# A nanobody against the HPr family protein of Roseburia porci

A phenylalanine on a helix, with leucines and valines nearby and polar residues around them, is the landmark of this site on the HPr family phosphocarrier protein of Roseburia porci. Nothing here was measured: structures and outcomes alike came from computational prediction.

Target sequence: MPTGIYLIRSEKRKVRWVSMYIRLDSVEKVKEFVNNIQSCEGEIDLISGRYEVDGKSLLGVFSLDLTKPIEVRVQKDDMTGQLEQMLCRYST

Starting nanobody: QVQLQESGGGLVQAGGSLRLSCAASGNSDVLRAAGWYRQAPGKEREFVAAISGAGLTMYADSVKGRFTISRDNAKNTVYLQMNSLKPEDTAVYYCASGADRYWGQGTQVTVSS

Predicted structure:
Amino acid sequence: MPTGIYLIRSEKRKVRWVSMYIRLDSVEKVKEFVNNIQSCEGEIDLISGRYEVDGKSLLGVFSLDLTKPIEVRVQKDDMTGQLEQMLCRYST
Amino acid sequence: QVQLQESGGGLVQAGGSLRLSCAASGNSDVLRAAGWYRQAPGKEREFVAAISGAGLTMYADSVKGRFTISRDNAKNTVYLQMNSLKPEDTAVYYCASGADRYWGQGTQVTVSS
């Protein structure tokens, strides 16, 4: 029974995730997106189908199916107004 | 588990060409995206080119039009054709894959004037 894993997560503050969907439908948008989020604090995860990648990894983002919407997942405390505004540039 | 092996580096005069190869062994997931980075002495490592599993390509502005990335899925290999080489292209070139988890040891490219 992997009790250590549960205890580590359950004793920290509850992590709330927020998500939104973006489209990175050109090479230029991928480069711009990855560059813009390099300075952001916290984890920014991109999810597409069965793949989950670090949004700060250029090759990670480039490995996703760019013809489809991509889910951006961020811890609620890390979703600043500036980050949200930047992500809205790519929304829908 | 995944190993990347670069080859094809060397010394070449400005205006010349080189073709780099990156052979991957291990899980085929490495083929979802692969790319080339380079690092010149005293400088930070910089992106050069990438190719996705679907064949979409991306290039740094400094190499666009001179370099071509391609892949041979049957050989599990990614190539970088470098034409019209300039002294500023001198660097150690690294192959990367697996969302930047896997890196080769690098191959030296030296472009003399």
């Amino acid at each position: 029974m992997p009790t250590g894993i549960y205890l580590i997560r359950s004793e920290k503050r509850k992590v709330r995730w927020v998500s939104m969907y973006i489209r990175l439908d050109s090479v230029e948008k991928v480069k711009e997106f990855v560059n813009n989020i390099q300075s952001c604090e916290g984890e920014i995860d991109l999810i597409s189908g069965r793949y989950e990648v670090d949004g700060k990894s250029l090759l990670g983002v480039f490995s996703l199916d760019l013809t489809k919407p991509i889910e951006v997942r961020v811890q609620k405390d890390d979703m600043t107004g500036q980050l949200e505004q930047m992500l809205c540039r790519y929304s829908t | 588990q995944v190993q990347l092996q670069e080859s094809g580096g060397g010394l070449v005069q400005a205006g010349g060409s080189l073709r780099l190869s990156c052979a991957a062994s291990g899980n085929s997931d490495v083929l979802r995206a692969a790319g080339w980075y380079r690092q010149a002495p005293g400088k930070e490592r910089e992106f050069v080119a990438a190719i996705s599993g679907a064949g979409l390509t991306m290039y740094a502005d400094s190499v666009k039009g001179r370099f071509t990335i391609s892949r041979d899925n049957a050989k599990n290999t990614v190539y970088l054709q470098m034409n019209s080489l300039k002294p500023e292209d001198t660097a150690v070139y690294y192959c990367a894959s697996g969302a930047d988890r896997y890196w080769g040891q690098g191959t030296q490219v030296t472009v003399s004037s």

Residues are numbered sequentially along each chain, not by an antibody scheme. Each candidate was made from, and compared with, the best design so far, called the parent.

In the starting model, binder A50, S52, L56 and M58 surrounded that phenylalanine, target F62. Binder R32 lay against target Y51 and S63, while binder A99 and D100 in CDR3 met target S57.

## The F62 face and its surroundings

The first candidate combined A50G, S52Y and A99G and was predicted to bind far more weakly. In the parent, binder A50 and S52 rested on target F62, and the backbone of binder A99 hydrogen-bonded to target S57. The candidate had no reliable pose. Losing a methyl group beside F62, adding a bulky ring there or loosening CDR3 could each have contributed.

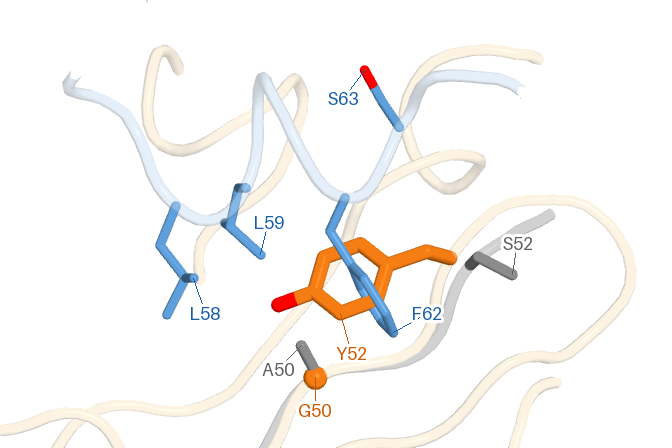
S52Y and A50G, laid onto the parent's pose near target L58, L59, F62 and S63, with old side chains gray, new ones orange and target residues blue. The close-ups each come from a single predicted structure, whose polar contacts are dashed; the text follows the consensus of the predictions, so the two can differ.

D29K, G35N and T57R together were predicted to be severely damaging. The original binder residues only grazed the target: D29 at Y51, G35 at L59, and T57 at V27 and F62. No dependable complex emerged, and such faint contacts did not explain why.

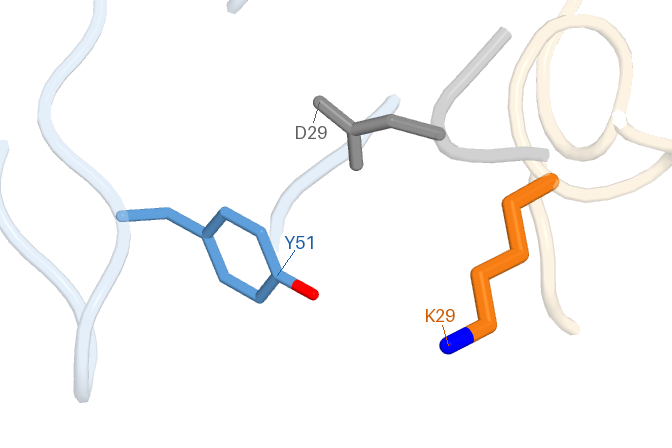
D29K, laid onto the parent's pose beside target Y51.

A50S, made alone, was predicted to weaken binding sharply. The binder's alanine had packed against target F62, and with serine the model found no convincing pose. The two differ only by a hydroxyl, so this spot beside the ring probably had little tolerance for a polar group.

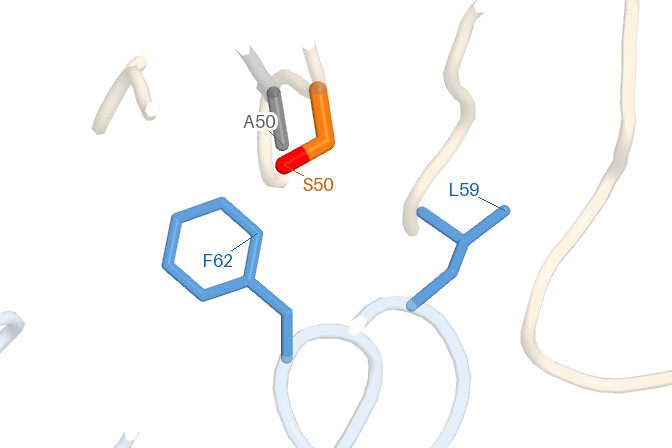
A50S with target L59 and F62.

## The edge at R50, Y51 and S63

A candidate carrying D29E and G53Y was predicted to bind more tightly. Where binder D29 had only brushed target Y51, E29 hydrogen-bonded to it and formed a salt bridge with target R50, presumably because the extra methylene brought the carboxylate within reach. Binder Y53 lightly touched target S63, L64 and D65, where glycine had made no lasting contact. Binder R32 traded its hydrogen bond to the target's S63 side chain for one to Y51, and binder L56 left target V27. Neither change was tested alone, and both passed into the new parent.

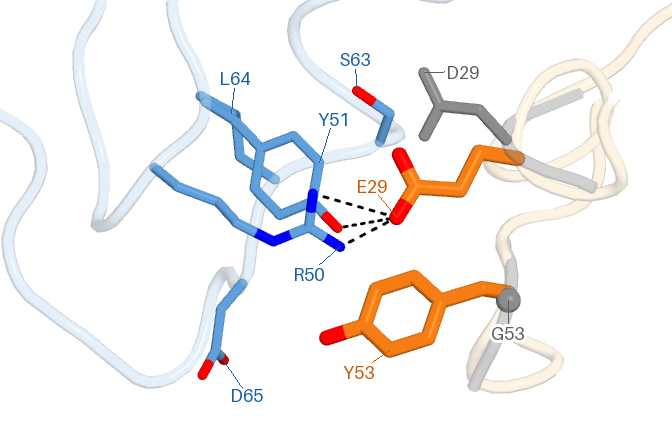
D29E and G53Y with target R50, Y51, S63, L64 and D65.

For I51T, Y53R and A99V, the prediction was much weaker binding. Binder position 51 still skimmed target F62, but R53 made no stable contact and V99 lost the backbone hydrogen bond to target S57. Binder D100 also let go of target S57 and L59, and binder R32 lost its bond to target Y51. A branched valine may have disturbed CDR3, though its effect was not isolated.

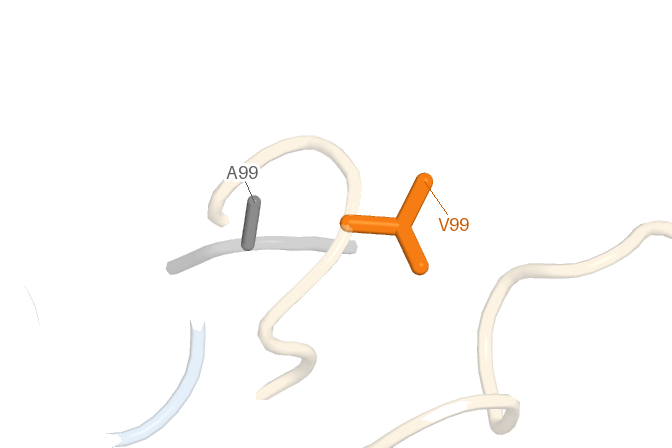
A99V, with the parent laid onto the new pose and no target residue near enough to be drawn.

The combination of E29W, R32I and D100Y was predicted to be highly damaging. Binder W29 lost the links to target R50 and Y51, and I32 kept only packing against target S63. Binder Y100 gave up the aspartate's contacts with target S57, L58 and L59, and the pose shifted. Each change replaced a charged hydrogen-bonding group with a largely nonpolar one, which probably suited these polar partners poorly.

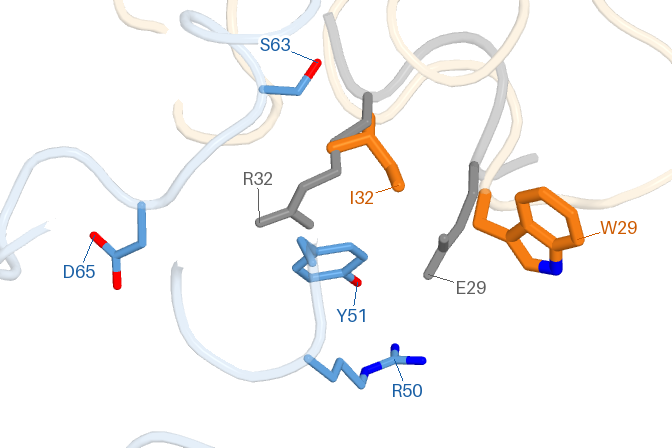
R32I and E29W with target R50, Y51, S63 and D65.

## Around L59 and F62

G35H with Y59L was predicted to bind much more weakly, and no trustworthy pose remained. Binder G35 had lain just within touch of target L59, so histidine may have been too large. Binder Y59 had bonded to target K31 through its backbone, which leucine could also offer, so that contact did not explain the result.

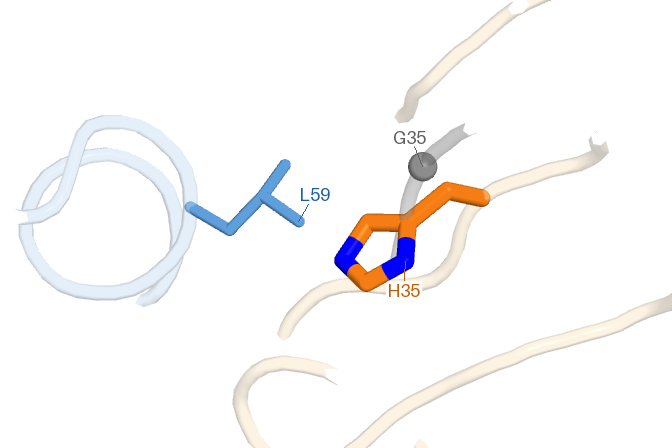
G35H beside target L59.

The pair A50Y and A96S was predicted to be very damaging. Binder A50 had sat against target F62 and A96 had grazed target L59, but the candidate could not be placed reliably. With glycine, serine and tyrosine all appearing in poor candidates, binder position 50 seemed to need a small nonpolar side chain, although only serine was tried alone.

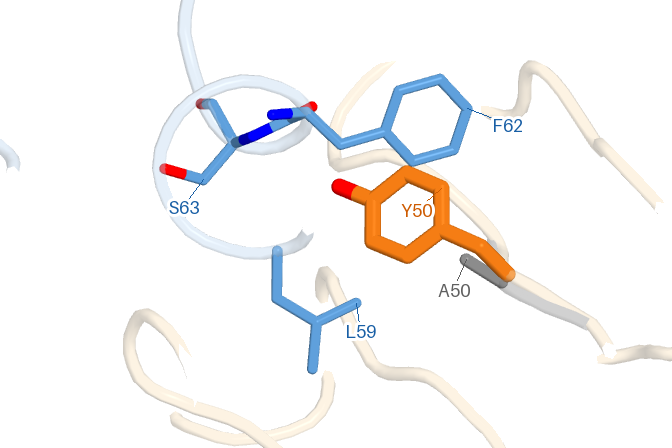
A50Y, laid onto the parent's pose near target L59, F62 and S63.

Far weaker binding was predicted for S52L with T57G. Binder S52 had packed on target F62, with T57 at the fringe of target V27 and F62, and the candidate lacked a credible pose. Leucine may have crowded the ring, or glycine may have destabilized the strand of CDR2.

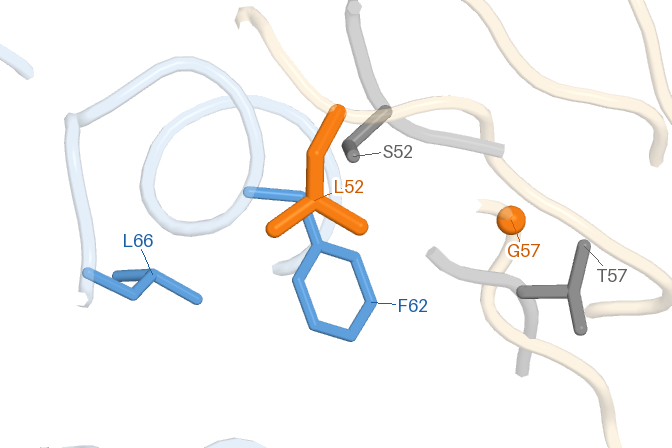
S52L and T57G with target F62 and L66.

S52R and D100P were jointly predicted to bind more weakly. Binder R52 kept the packing on target F62 and added hydrogen bonds to the backbone of F62 and L64, so a long, flexible donor could apparently fit. Binder P100, however, lost the aspartate's hold on target S57, L58 and L59, and binder A99 lost its bond to S57. Other contacts shifted in both directions: binder Y37 gained packing on target L59, for example, while binder M58 left target V30. The CDR3 losses were the likelier cause.

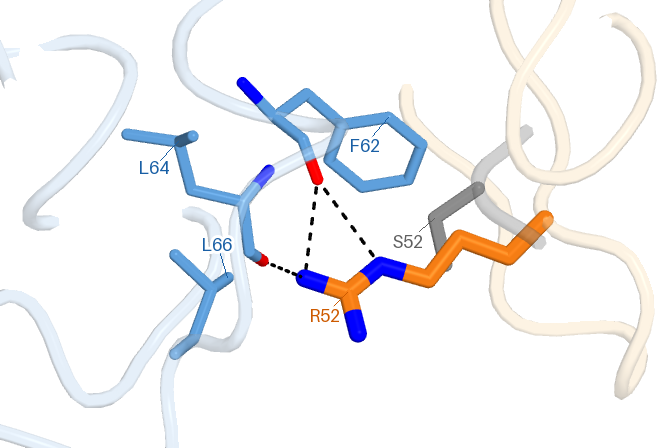
S52R with target F62, L64 and L66.

## S57 and the rim of the site

The single change D100E was predicted to be advantageous. The binder's aspartate had hydrogen-bonded to target S57 and the backbone of L58, and packed on L59. Glutamate kept all of this, adding packing on S57 and a hydrogen bond to the L59 backbone, although binder A99 lost its bond to S57. Target L58 and L59 begin a helix, where free backbone NH groups welcome a carboxylate, and the longer side chain probably reached them better. This candidate became the parent.

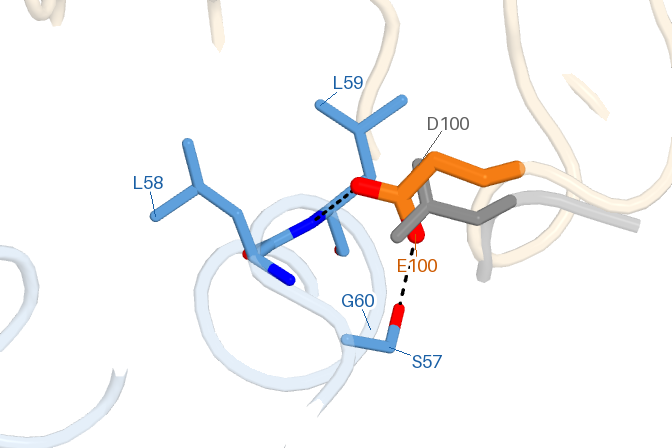
D100E with target S57, L58, L59 and G60.

Together, E29W, L56F and S97E were predicted to do heavy damage, leaving no reliable pose. In the parent, binder E29 had engaged target R50 and Y51, L56 had packed on target F62, and S97 had grazed target L59. Tryptophan could not replace the salt bridge, but added bulk beside F62 or a charge beside L59 might equally have been responsible.

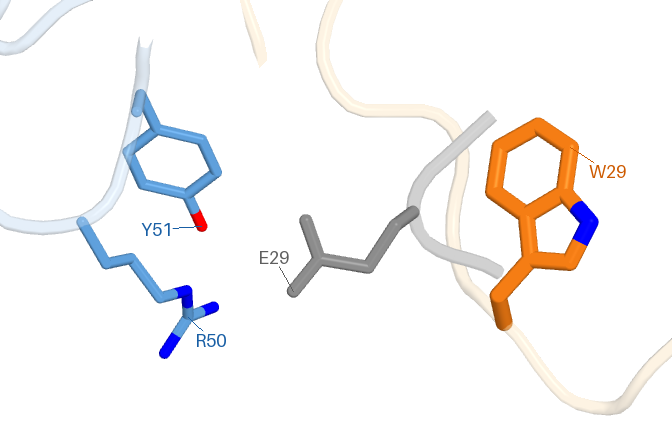
E29W, laid onto the parent's pose near target R50 and Y51.

A99E was predicted to be tolerated, with binding essentially unchanged. The binder's alanine had only brushed target S57, L59 and G60, whereas glutamate packed on target V53 and S57 and hydrogen-bonded to the backbone of D54. The cost of bringing a charge near that acidic residue may have offset these contacts. The parent was kept.

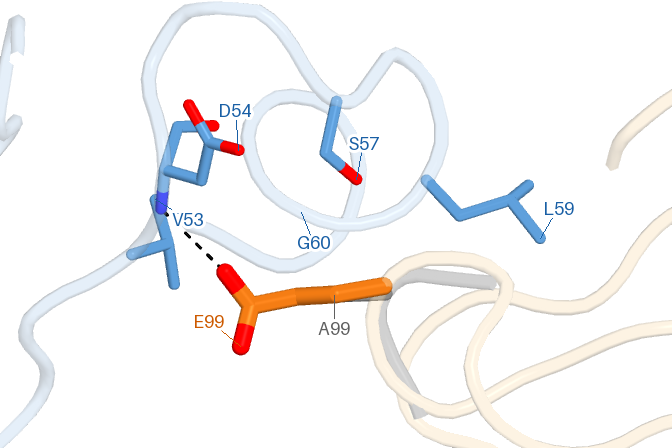
A99E with target V53, D54, S57, L59 and G60.

## Y51 and S63

A candidate with R32K, Y53K and E100D was predicted to bind far more weakly. Binder R32 had packed on target Y51 and S63 and hydrogen-bonded to Y51 and the S63 backbone, but lysine hardly reached either. Binder K53 lost the tyrosine's light contacts, and D100 kept target S57 and L59 without the backbone bonds. The salt bridge from binder E29 to target R50 also disappeared, as did the packing of binder A33 on target L59. Preserving the charges at 32 and 100 was evidently not enough.

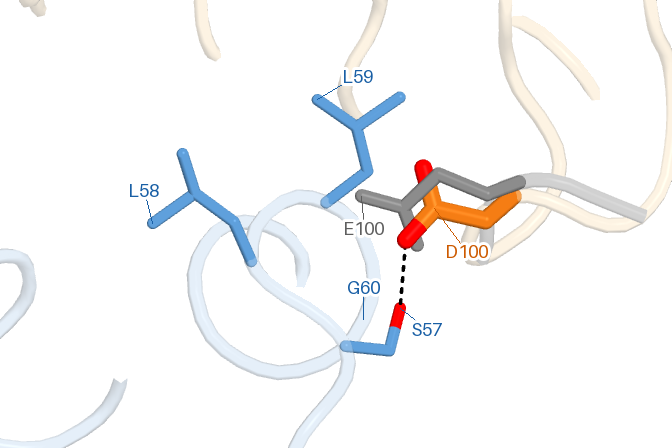
E100D with target S57, L58, L59 and G60.

R32T with S97G was predicted to be damaging. Binder T32 only skimmed target S63, probably being too short for the arginine's bonds, and binder E29 lost its hydrogen bond to target Y51. Binder G97 grazed target L59 much as serine had, and binder L56 regained target V27.

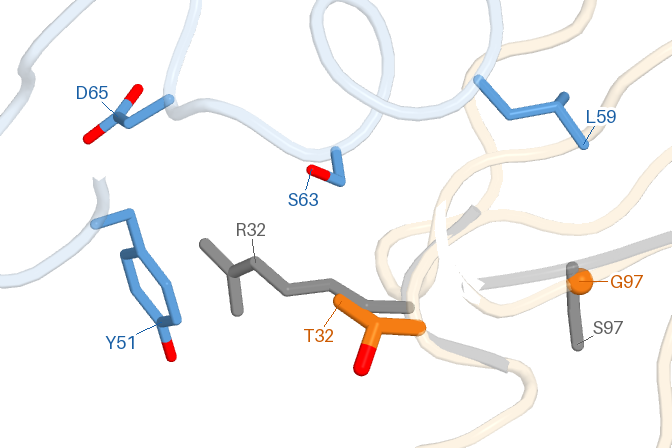
R32T and S97G with target Y51, L59, S63 and D65.

On its own, R32K was predicted to weaken binding. Lysine again made only faint contact with target Y51 and S63, and binder E29 lost its bond to Y51. Arginine's flat guanidinium group can both pack against a ring and bridge several acceptors, which likely mattered more than charge alone. The penalty was smaller than when Y53K and E100D accompanied it, suggesting that at least one of those had added harm.

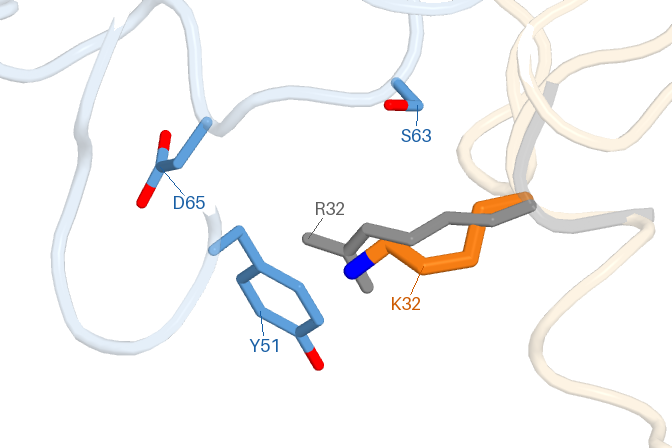
R32K with target Y51, S63 and D65.

## From the V27 helix across to S57

A33M, M58L and E100M in combination were predicted to be severely damaging, and the model settled on no pose. Binder A33 had nestled against target L59, F62 and S63, while binder M58 had spanned target V27, V30, K31, L58 and F62. Methionine might have overfilled the first spot and branched leucine fitted the second poorly, while binder M100 lacked the carboxylate that had bonded to target S57 and the nearby backbone.

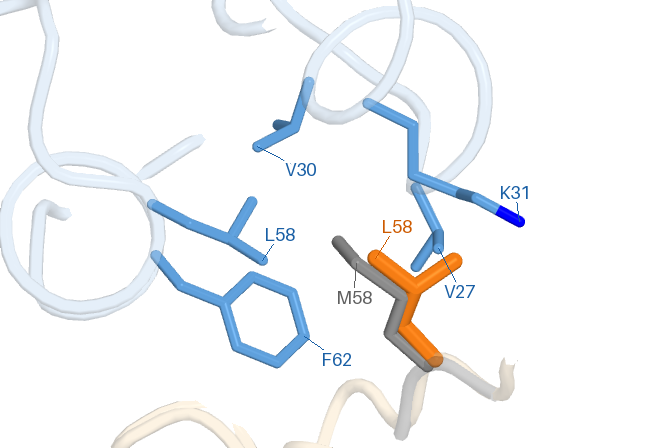
M58L, laid onto the parent's pose among target V27, V30, K31, L58 and F62.

With E100Y alone, binding was predicted to be much weaker. Tyrosine retained none of the glutamate's contacts with target S57, L58 and L59. The binder's A33, L56 and M58 also lost packing on the target's L59, F62 and V30, respectively. A new backbone bond from binder Y53 to target F62, and packing of binder L56 on target V27, did not compensate. This supported the inference that binder position 100 needed a carboxylate.

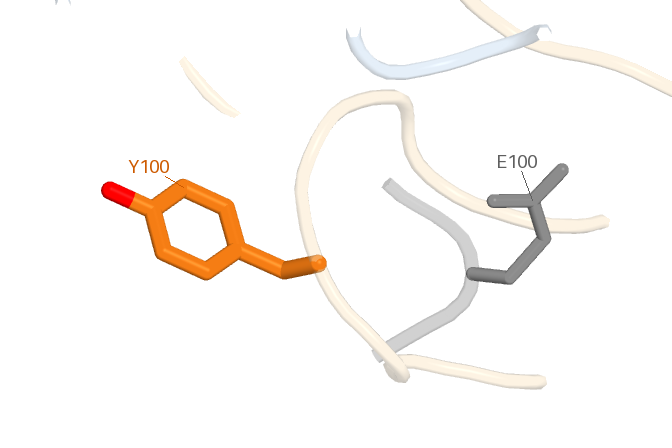
E100Y, with the parent laid onto the new pose and no target residue near enough to be drawn.

A34V, S52N and A99E together were predicted to bind more tightly. Binder V34 grazed target L59 just as alanine had. Binder N52 kept the packing on target F62 and added a hydrogen bond to its backbone. Binder E99 again met target V53, S57 and the D54 backbone, and binder E29 gained packing on target Y51. Since A99E alone had been neutral, the asparagine's new bond was a plausible source of the gain, but it was not isolated. All three changes were kept.

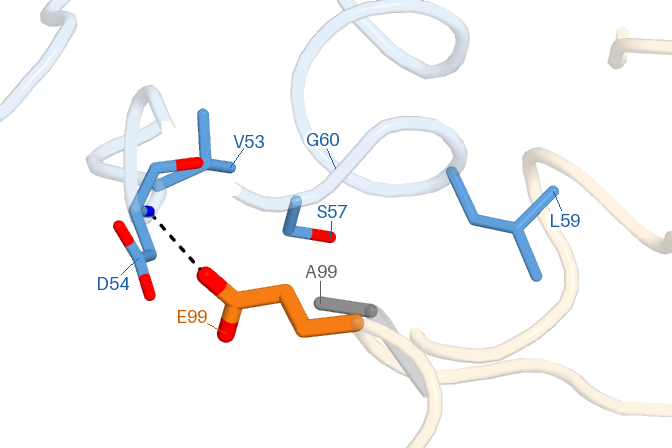
A99E with target V53, D54, S57, L59 and G60.

## The interface as a whole

That last candidate was the best overall, carrying D29E, A34V, S52N, G53Y, A99E and D100E. It was predicted to bind far more tightly than the starting nanobody, with a confidently modelled interface.

Final nanobody: QVQLQESGGGLVQAGGSLRLSCAASGNSEVLRAVGWYRQAPGKEREFVAAINYAGLTMYADSVKGRFTISRDNAKNTVYLQMNSLKPEDTAVYYCASGEERYWGQGTQVTVSS

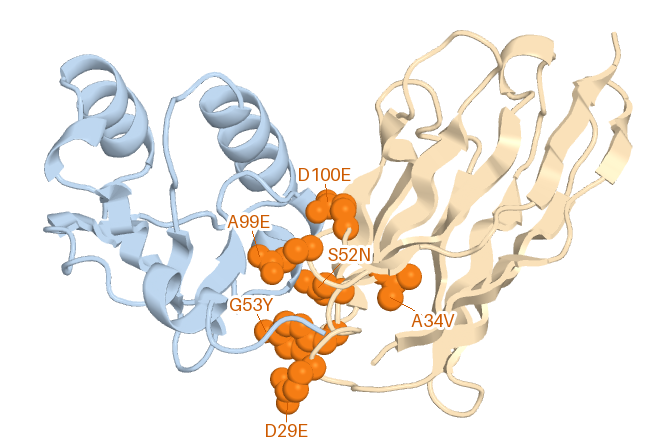
The whole final complex, with the target pale blue, the binder pale orange and the side chains that differ from the start as orange spheres.

The predictions favored a snug nonpolar surround for target F62 and the nearby L58 and L59. In the binder this meant alanine at 33 and 50, L56, framework F47 and a long, flexible M58. Asparagine at binder position 52 could also reach the target's F62 backbone.

Around that core, they favored polar side chains of the right length and shape. The binder's E100 met target S57 and the backbone of L58 and L59, its R32 held target Y51 and S63, and its E29 paired with target R50 and Y51. Binder Y59 and D61 engaged target K31, and binder K64 paired with target E28 despite lying near the like charge of K31. Support for binder V34, Y53 and E99 individually was less clear.

The clearest things to avoid, each predicted from a single change, were a hydroxyl at binder position 50, lysine in place of R32 and an aromatic ring in place of E100. Candidates with larger hydrophobic residues beside target F62, or without an acid at binder position 29, also fared poorly in the predictions, though always alongside other changes.